How does a small protein grip a surface that mixes exposed backbone, oily side chains and charges? The target, the preprotein translocase subunit SecB from Flavobacteriaceae, presents a strand whose backbone can take hydrogen bonds, beside helices bearing hydrophobic groups, with lysines and acidic loops nearby. A binder must cover the oily parts without leaving polar groups stranded away from water.

Target sequence: MSKKFDPTKLKIIEFKIVKGEIEAPYEFDSTVIDNYETNMSFNSSFNIEKSIVKANMGFSIETASSSNQKEATAKFDFVYLFKVDNLEEIIGEENDDDMIYIKNLLTAIAAISFSTSRGVLLTRLQGTSMKDYILSVIDPGNLLDEWAESIELSE

Starting binder, an 88-residue minibinder: SAEAFLEKLIEAIDGEIPDPDADDDWRFVSPYPPFYEEFSKSKNPEIREIAKEIKRAIFGREGKENNERMKALLERLLEIVRELRRRR

In silico complex, binder last:
Amino acid sequence: MSKKFDPTKLKIIEFKIVKGEIEAPYEFDSTVIDNYETNMSFNSSFNIEKSIVKANMGFSIETASSSNQKEATAKFDFVYLFKVDNLEEIIGEENDDDMIYIKNLLTAIAAISFSTSRGVLLTRLQGTSMKDYILSVIDPGNLLDEWAESIELSE
Amino acid sequence: SAEAFLEKLIEAIDGEIPDPDADDDWRFVSPYPPFYEEFSKSKNPEIREIAKEIKRAIFGREGKENNERMKALLERLLEIVRELRRRR
Repeated sequence: MSKKFDPTKLKIIEFKIVKGEIEAPYEFDSTVIDNYETNMSFNSSFNIEKSIVKANMGFSIETASSSNQKEATAKFDFVYLFKVDNLEEIIGEENDDDMIYIKNLLTAIAAISFSTSRGVLLTRLQGTSMKDYILSVIDPGNLLDEWAESIELSE
Repeated sequence: SAEAFLEKLIEAIDGEIPDPDADDDWRFVSPYPPFYEEFSKSKNPEIREIAKEIKRAIFGREGKENNERMKALLERLLEIVRELRRRR
């Protein structure tokens, strides 16, 4: 059986919002928001026996206003469970040095989770001071690489 | 920075150490491929050996001990990174 990522073998089987916080002063003026600052986190865990991947995606969002007002903030943690029918084959054996199949799987999972999170944030921020926030469009490959680019090792 | 990155990973893996009563066995793996590739190319042989051990922790058949092993390896790597930064 192929180790290659196969979309027909990947399903979202569960989604949960495990944290959802929005905080703003009552007098917060959303008309003077200049931009939003977003910090993202992504990590994953495997359950090899059940062929399930858990993806944890976190967002920390803060307004930046043209006035001196206290900024609004939001924090969300999302958990996705994916069934991956060929997970054990993608992981391979302990001596397997080729990590491209795992990277391709995690890139797809990150991309799906990020895109789905955009829609969830759109709906959850309605009726709040952050109602105009839209999670940016990004190259899904850059999610994993952006984290790796923060790594510097001095010799 | 590598230090800040490792600190975030160690925090994340604490949430993945399984409940002793749970049936499920979860292995912390992300963001392993870029992480492994960068560390496996290090000039520091201790860092290269830790990268090999991280790969074994992900692919081994042990469940809950794999996450504890992974955390210990990340903590050791953080100590090394802090030592290297102090020397520069």

Every structure and binding outcome here is a computational prediction, not a measurement. Edits are always to the binder, and each mutant is compared with the parent, the best design so far. At the start, a binder loop pairs with the target strand at Ser44 and Phe46, and the binder's three helices touch the surrounding surface.

Problem: What does E16M/P31L/P33Q/Y36R do to the starting design?

Solution: Computed binding goes down, and the model finds no reliable placement. In the parent, binder Glu16 in helix 1 forms a salt bridge with target Lys54 and a hydrogen bond with Ser45, which methionine cannot replace. Binder Pro31 and Pro33 in helix 2 rest on target Trp147 and Lys103, while Tyr36 only grazes target Met99. Lost polar pairing or lost proline rigidity could be responsible.

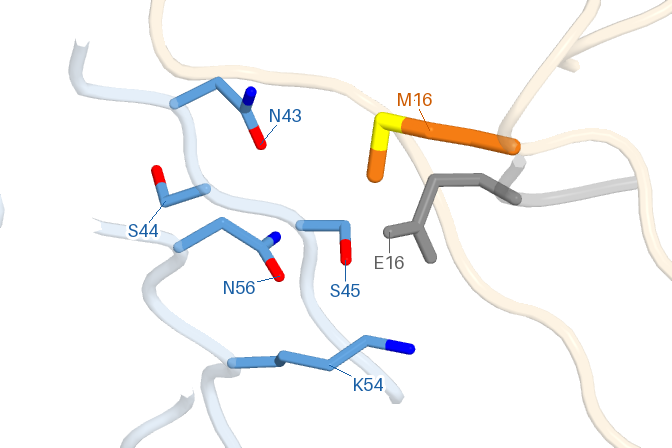
E16M near target Ser45, Lys54 and Asn56, with the old side chain gray, the new one orange and target residues blue. Here and below, any dashes link polar atoms that lie close in one sampled model; only those that persist from model to model count as bonds in the text.

Problem: How does F5M/E37Q fare?

Solution: Predicted binding is about the same. Binder Phe5 in helix 1 lies against target Trp147 and Ile151, whereas methionine only brushes Glu146 and Ala148. In helix 2, the binder's Gln37 skims target Met99 and its Glu38 gains contact with Ala148. The ring at position 5 seems dispensable here. The parent stays.

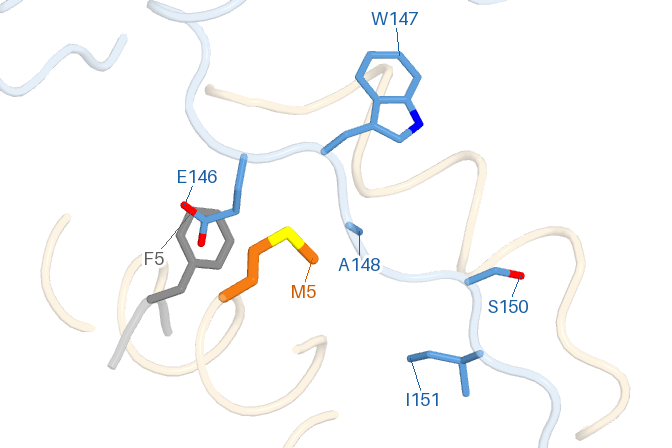
F5M near target Glu146, Trp147, Ala148 and Ile151.

Problem: What follows from F5I/W26N/P34F/F59T?

Solution: This mutant is far less likely to bind, by the model, and has no trustworthy pose. Binder Trp26, in the pairing loop, had covered target Ser45, Phe46, Asn47, Ile52 and Lys54. Binder Phe59, in helix 3, had met target Ile91, Glu94 and Ile102. Small polar replacements probably leave both patches bare, though the bulky ring replacing binder Pro34 might also crowd target Leu144 and Ala148.

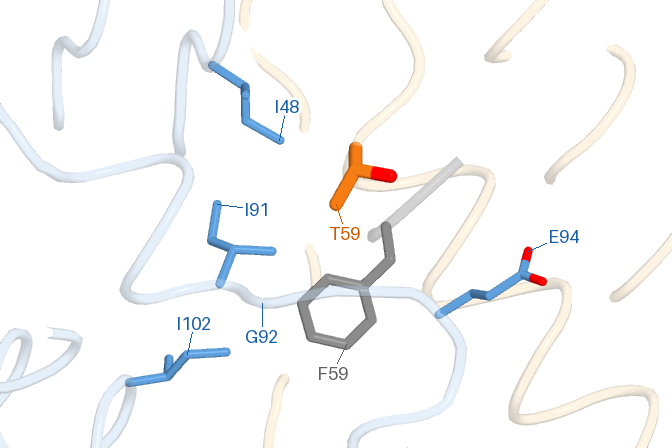
F59T near target Ile48, Ile91, Glu94 and Ile102.

Problem: And F5H/R56K?

Solution: Computed binding hardly moves. Binder His5 keeps only a glancing touch on target Trp147, and Lys56 in helix 3 loses the arginine's faint contact with target Glu94. Again, thinner packing at position 5 appears tolerable.

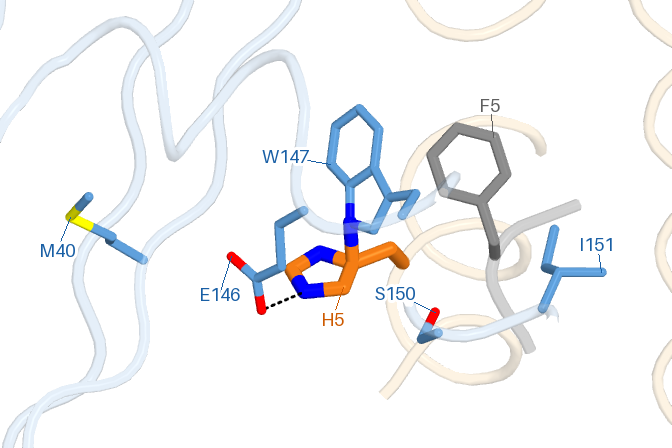
F5H near target Trp147, Ser150 and Ile151.

Problem: What happens to the pairing loop with W26G/S30Q?

Solution: The pair is predicted to destabilize the complex, leaving the pose uncertain. Glycine removes binder Trp26's broad cover of the target strands and makes the loop more flexible. Binder Ser30 had bonded to target Ser44 through its backbone, which glutamine could also do, but the longer side chain may fit poorly beside target Asn43.

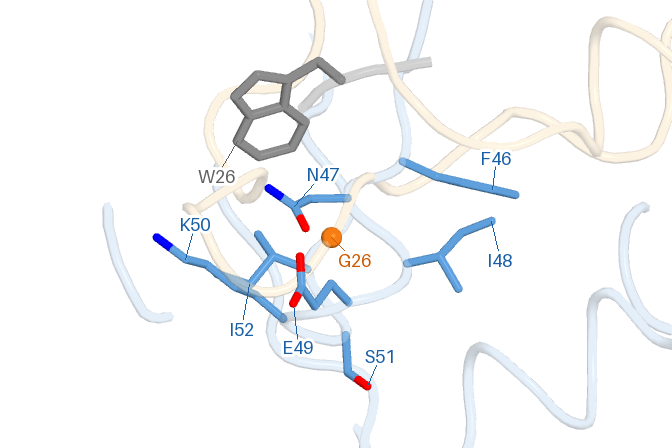
W26G, laid onto the parent's pose, near target Phe46, Asn47, Lys50 and Ile52.

Problem: What does I13L/F28L bring?

Solution: Computed binding goes up sharply, and this mutant becomes the parent. Binder position 13, in helix 1, has no lasting target contact either way. In the loop, Phe28 had rested on target Asn43, while Leu28 only skims Asn43, Ser44 and Ser45. Elsewhere, binder Lys8 reaches target Trp147, Ser30 adds a hydrogen bond to the Ser44 backbone, and Tyr36 bonds to Asp97, although binder Glu16 loses its salt bridge. The edited residues' contacts do not explain the gain; perhaps the binder seats better as a whole.

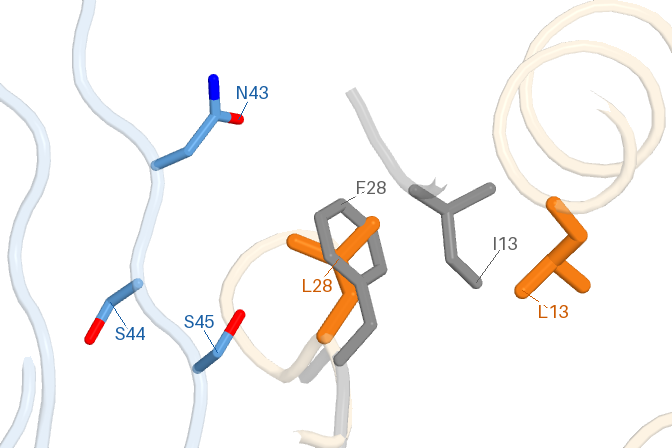
F28L and I13L with target Asn43, Ser44 and Ser45.

Problem: How does the new parent respond to F5L/W26G/S42V/F59K?

Solution: The mutant is predicted to bind much worse, with no dependable pose. The binder again loses Trp26, and valine cannot make the hydrogen bond from its loop residue Ser42 to target Glu155. Lysine brings a charge where binder Phe59 had met target Phe46, Ile48, Ile91 and Ile102, probably a poor match for such oily neighbours.

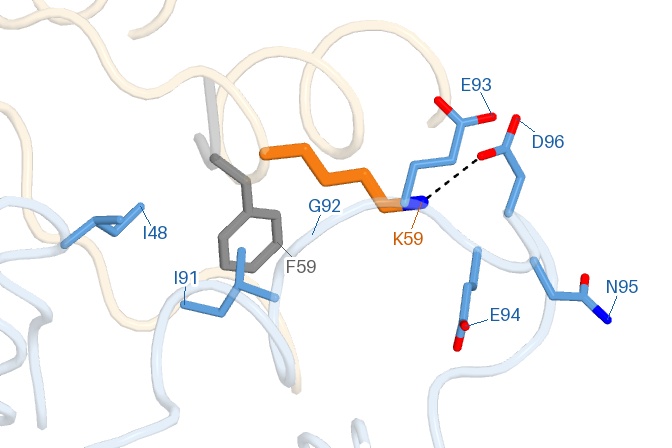
F59K near target Ile48, Ile91, Glu94 and Asp96.

Problem: What about F5D/V29I/E38Y/R56E?

Solution: Computed binding falls steeply, and no convincing complex emerges. Binder Arg56 had formed a salt bridge with target Glu94, so glutamate likely turns attraction into repulsion. Aspartate at binder position 5 puts a charge by target Trp147 and Ile151. The larger Ile29 and Tyr38 could also disturb the fit against target Phe46 and Leu153, respectively. No single edit can be blamed.

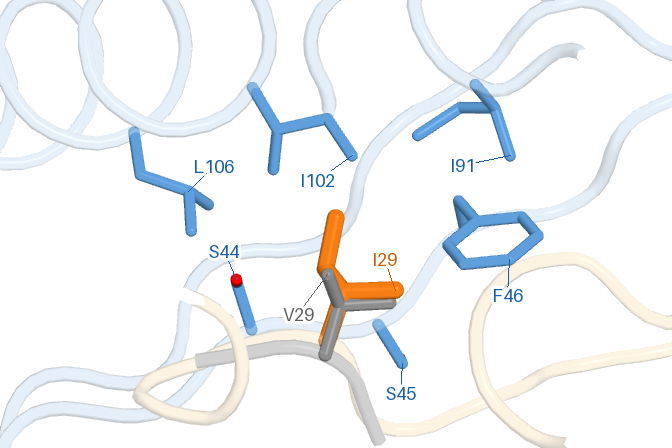
V29I near target Ser44, Phe46, Ile102 and Leu106.

Problem: What is the effect of S30T/P34V?

Solution: The pair is predicted to stabilize the complex, and both edits are carried forward. Binder Thr30 keeps serine's hydrogen bonds to target Ser44 and now contacts Phe42 and Trp147. In helix 2, binder Val34 touches target Trp147 as well as the Ala148 that proline reached. These small branched side chains plausibly fill space around the target's aromatic rings, offsetting hydrogen bonds lost by binder Tyr36 and Glu38.

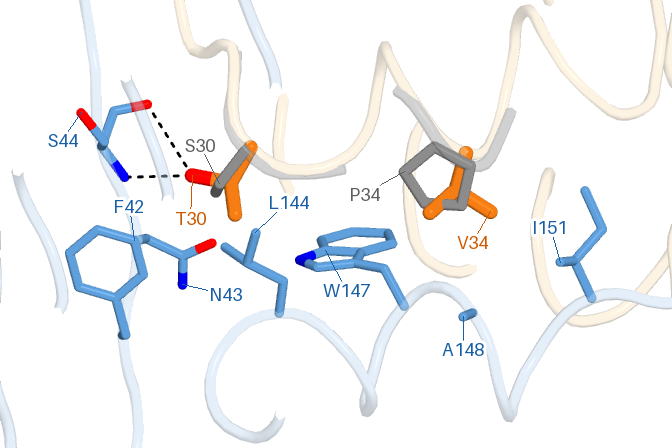
S30T and P34V near target Phe42, Ser44, Trp147 and Ala148.

Problem: Where does R27Q/T30S lead?

Solution: By the model, binding becomes much less likely. The loop's backbone pairing survives, but binder Gln27 lacks the arginine's contact with target Ile48, and Ser30 no longer reaches target Trp147. Binder Leu9 also leaves Trp147, and Tyr32 leaves target Met99. Strand pairing apparently needs side-chain packing around it.

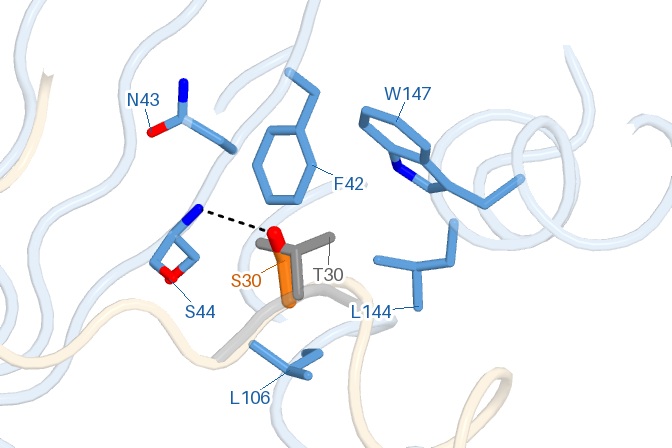
T30S near target Phe42, Asn43, Ser44 and Trp147.

Problem: How does L9Q/P33V compare with the parent?

Solution: Predicted binding is essentially unchanged, so the parent stays. Binder Gln9 in helix 1 trades leucine's contact with target Trp147 for a hydrogen bond to the Phe42 backbone. Binder Val33 adds target Ile102 to proline's neighbours Met99, Lys103 and Leu106. The pose shifts, and binder Lys8 and Pro31 leave Trp147, so gains and losses may cancel.

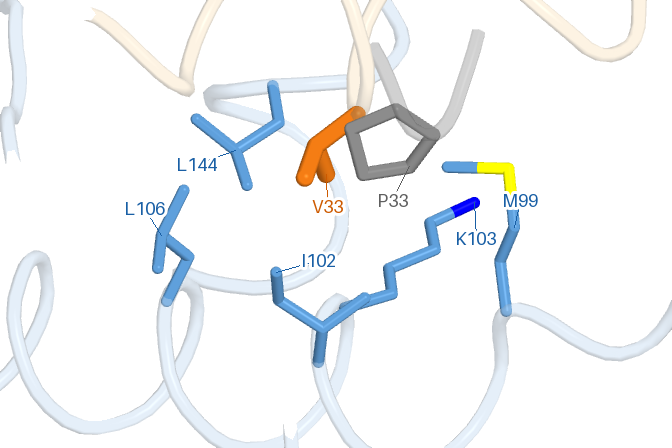
P33V near target Met99, Ile102, Lys103 and Leu106.

Problem: What comes of L6I/L9Q/W26F/E38K?

Solution: This mutant is predicted to bind better and becomes the parent. Binder Phe26 keeps most of tryptophan's footprint, including target Ile52, Lys54 and Leu81, though not Phe46. Binder Lys38 still touches target Ile151, and adds packing and a backbone hydrogen bond at Ala148. A positive charge may suit this acidic end of the target. The binder's Ile6 and Gln9 make no steady target contact, while its Glu16 regains the salt bridge to target Lys54. Credit belongs to the set.

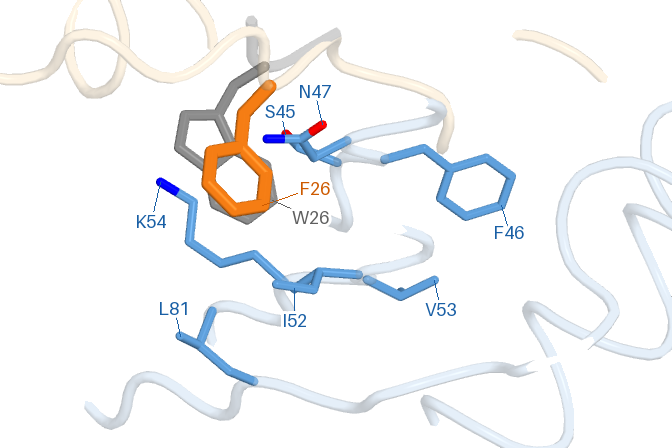
W26F near target Ser45, Asn47, Ile52, Lys54 and Leu81.

Problem: What does Y32Q/V34T/F39M/F59Y do?

Solution: It is predicted to destabilize the complex severely, and the model cannot place the binder with confidence. In helix 2, the binder gives up the ring of Tyr32 on target Met99 and Ile102, and that of Phe39 on Ile151 and Leu153. Its Thr34 and Tyr59 introduce hydroxyls at hydrophobic contacts, where shedding water is probably costly.

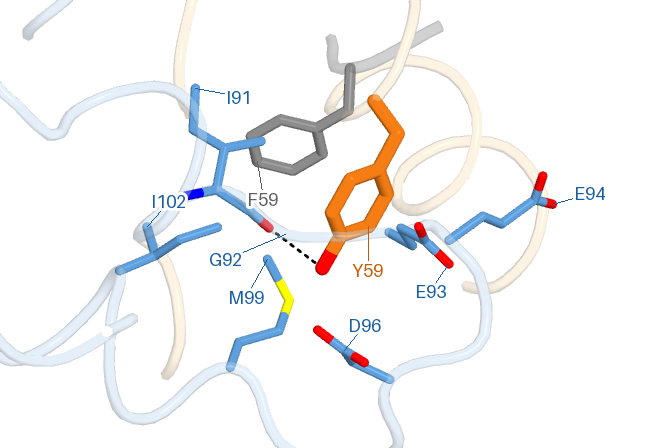
F59Y near target Ile91, Glu94, Met99 and Ile102.

Problem: How does A12E/V34P turn out?

Solution: Computed binding drops a long way, with no reliable pose. Binder Ala12 in helix 1 sits against target Asn43, where glutamate may be too large. Proline replaces binder Val34, which had touched target Trp147 and Ala148. Earlier parents accommodated proline there, so crowding at position 12 is a reasonable suspect, though unproven.

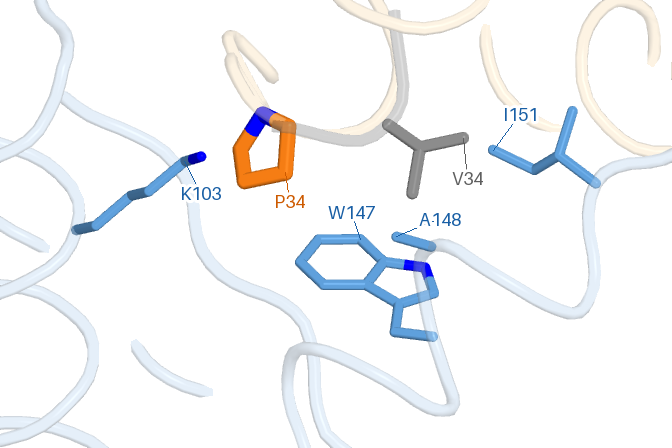
V34P near target Trp147, Ala148 and Ile151.

Problem: What results from R27Q/F59H?

Solution: The model makes this mutant far less likely to bind. Binder Gln27 keeps the backbone bond to target Phe46. Binder His59 loses phenylalanine's packing on target Phe46, Ile91 and Ile102, instead hydrogen-bonding to Asp98 and the backbone of Ile91 and Gly92. These polar bonds apparently do not repay the lost hydrophobic contact, although R27Q also featured in an earlier large drop.

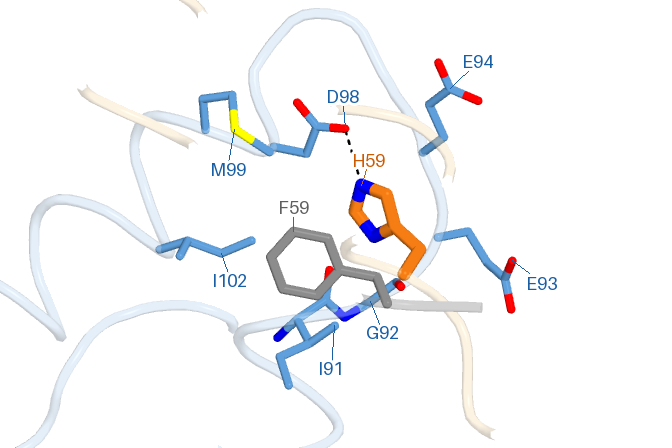
F59H near target Ile91, Gly92, Glu93, Glu94 and Asp98.

Problem: What does V34P/F59H give?

Solution: Predicted binding is much worse, and the pose shifts. Binder Pro34 touches target Leu144 and Ala148 but misses Trp147, which binder Phe5 also leaves. Binder His59 retains target Ile91 but again abandons Phe46 and Ile102 for the acidic loop at Glu93 and Glu94. Both hydrophobic patches seem less well covered, and the parent stays.

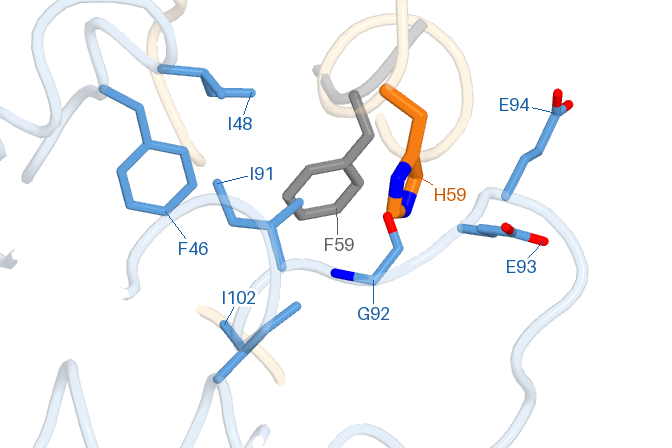
F59H near target Phe46, Ile91, Glu93, Glu94 and Ile102.

The best design overall carries L6I/L9Q/I13L/W26F/F28L/S30T/P34V/E38K. It is predicted to bind far better than the start, with a confidently modelled interface.

Final binder: SAEAFIEKQIEALDGEIPDPDADDDFRLVTPYPVFYEKFSKSKNPEIREIAKEIKRAIFGREGKENNERMKALLERLLEIVRELRRRR

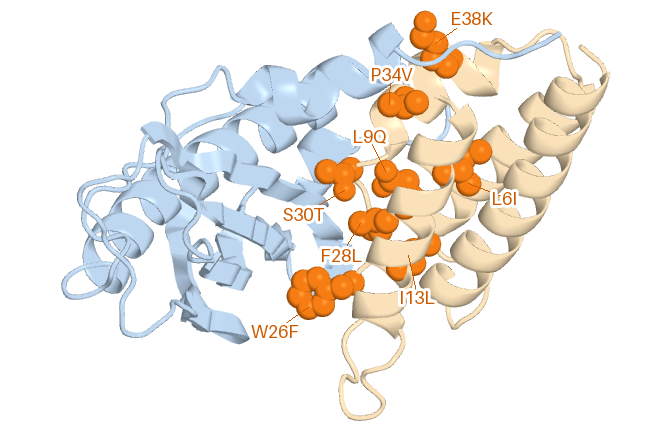
The whole final complex, with the target pale blue, the binder pale orange and side chains that differ from the start as orange spheres.

What, then, does this target want? The predictions favor a loop whose backbone, at binder positions 27, 29 and 30, pairs with target Phe46 and Ser44, supported by hydrophobic packing. They favor an aromatic ring at binder position 26 over target Ile52 and Leu81, and phenylalanine at 59 against target Phe46, Ile91 and Ile102. Small branched residues suit binder positions 30 and 34, near target Phe42 and Trp147, with leucine at 28 and rings at 32 and 39. Around the rim, the best design uses Lys38 at target Ala148 and salt bridges from its Glu16, Asp24 and Arg56 to target Lys54, Lys50 and Glu94.

Since every mutant combines edits, the warnings are inferences. The predictions argue against removing the binder's ring at 26, putting polar or charged groups at 59, replacing Arg27 with glutamine, adding bulk at 12, or placing an acid opposite target Glu94.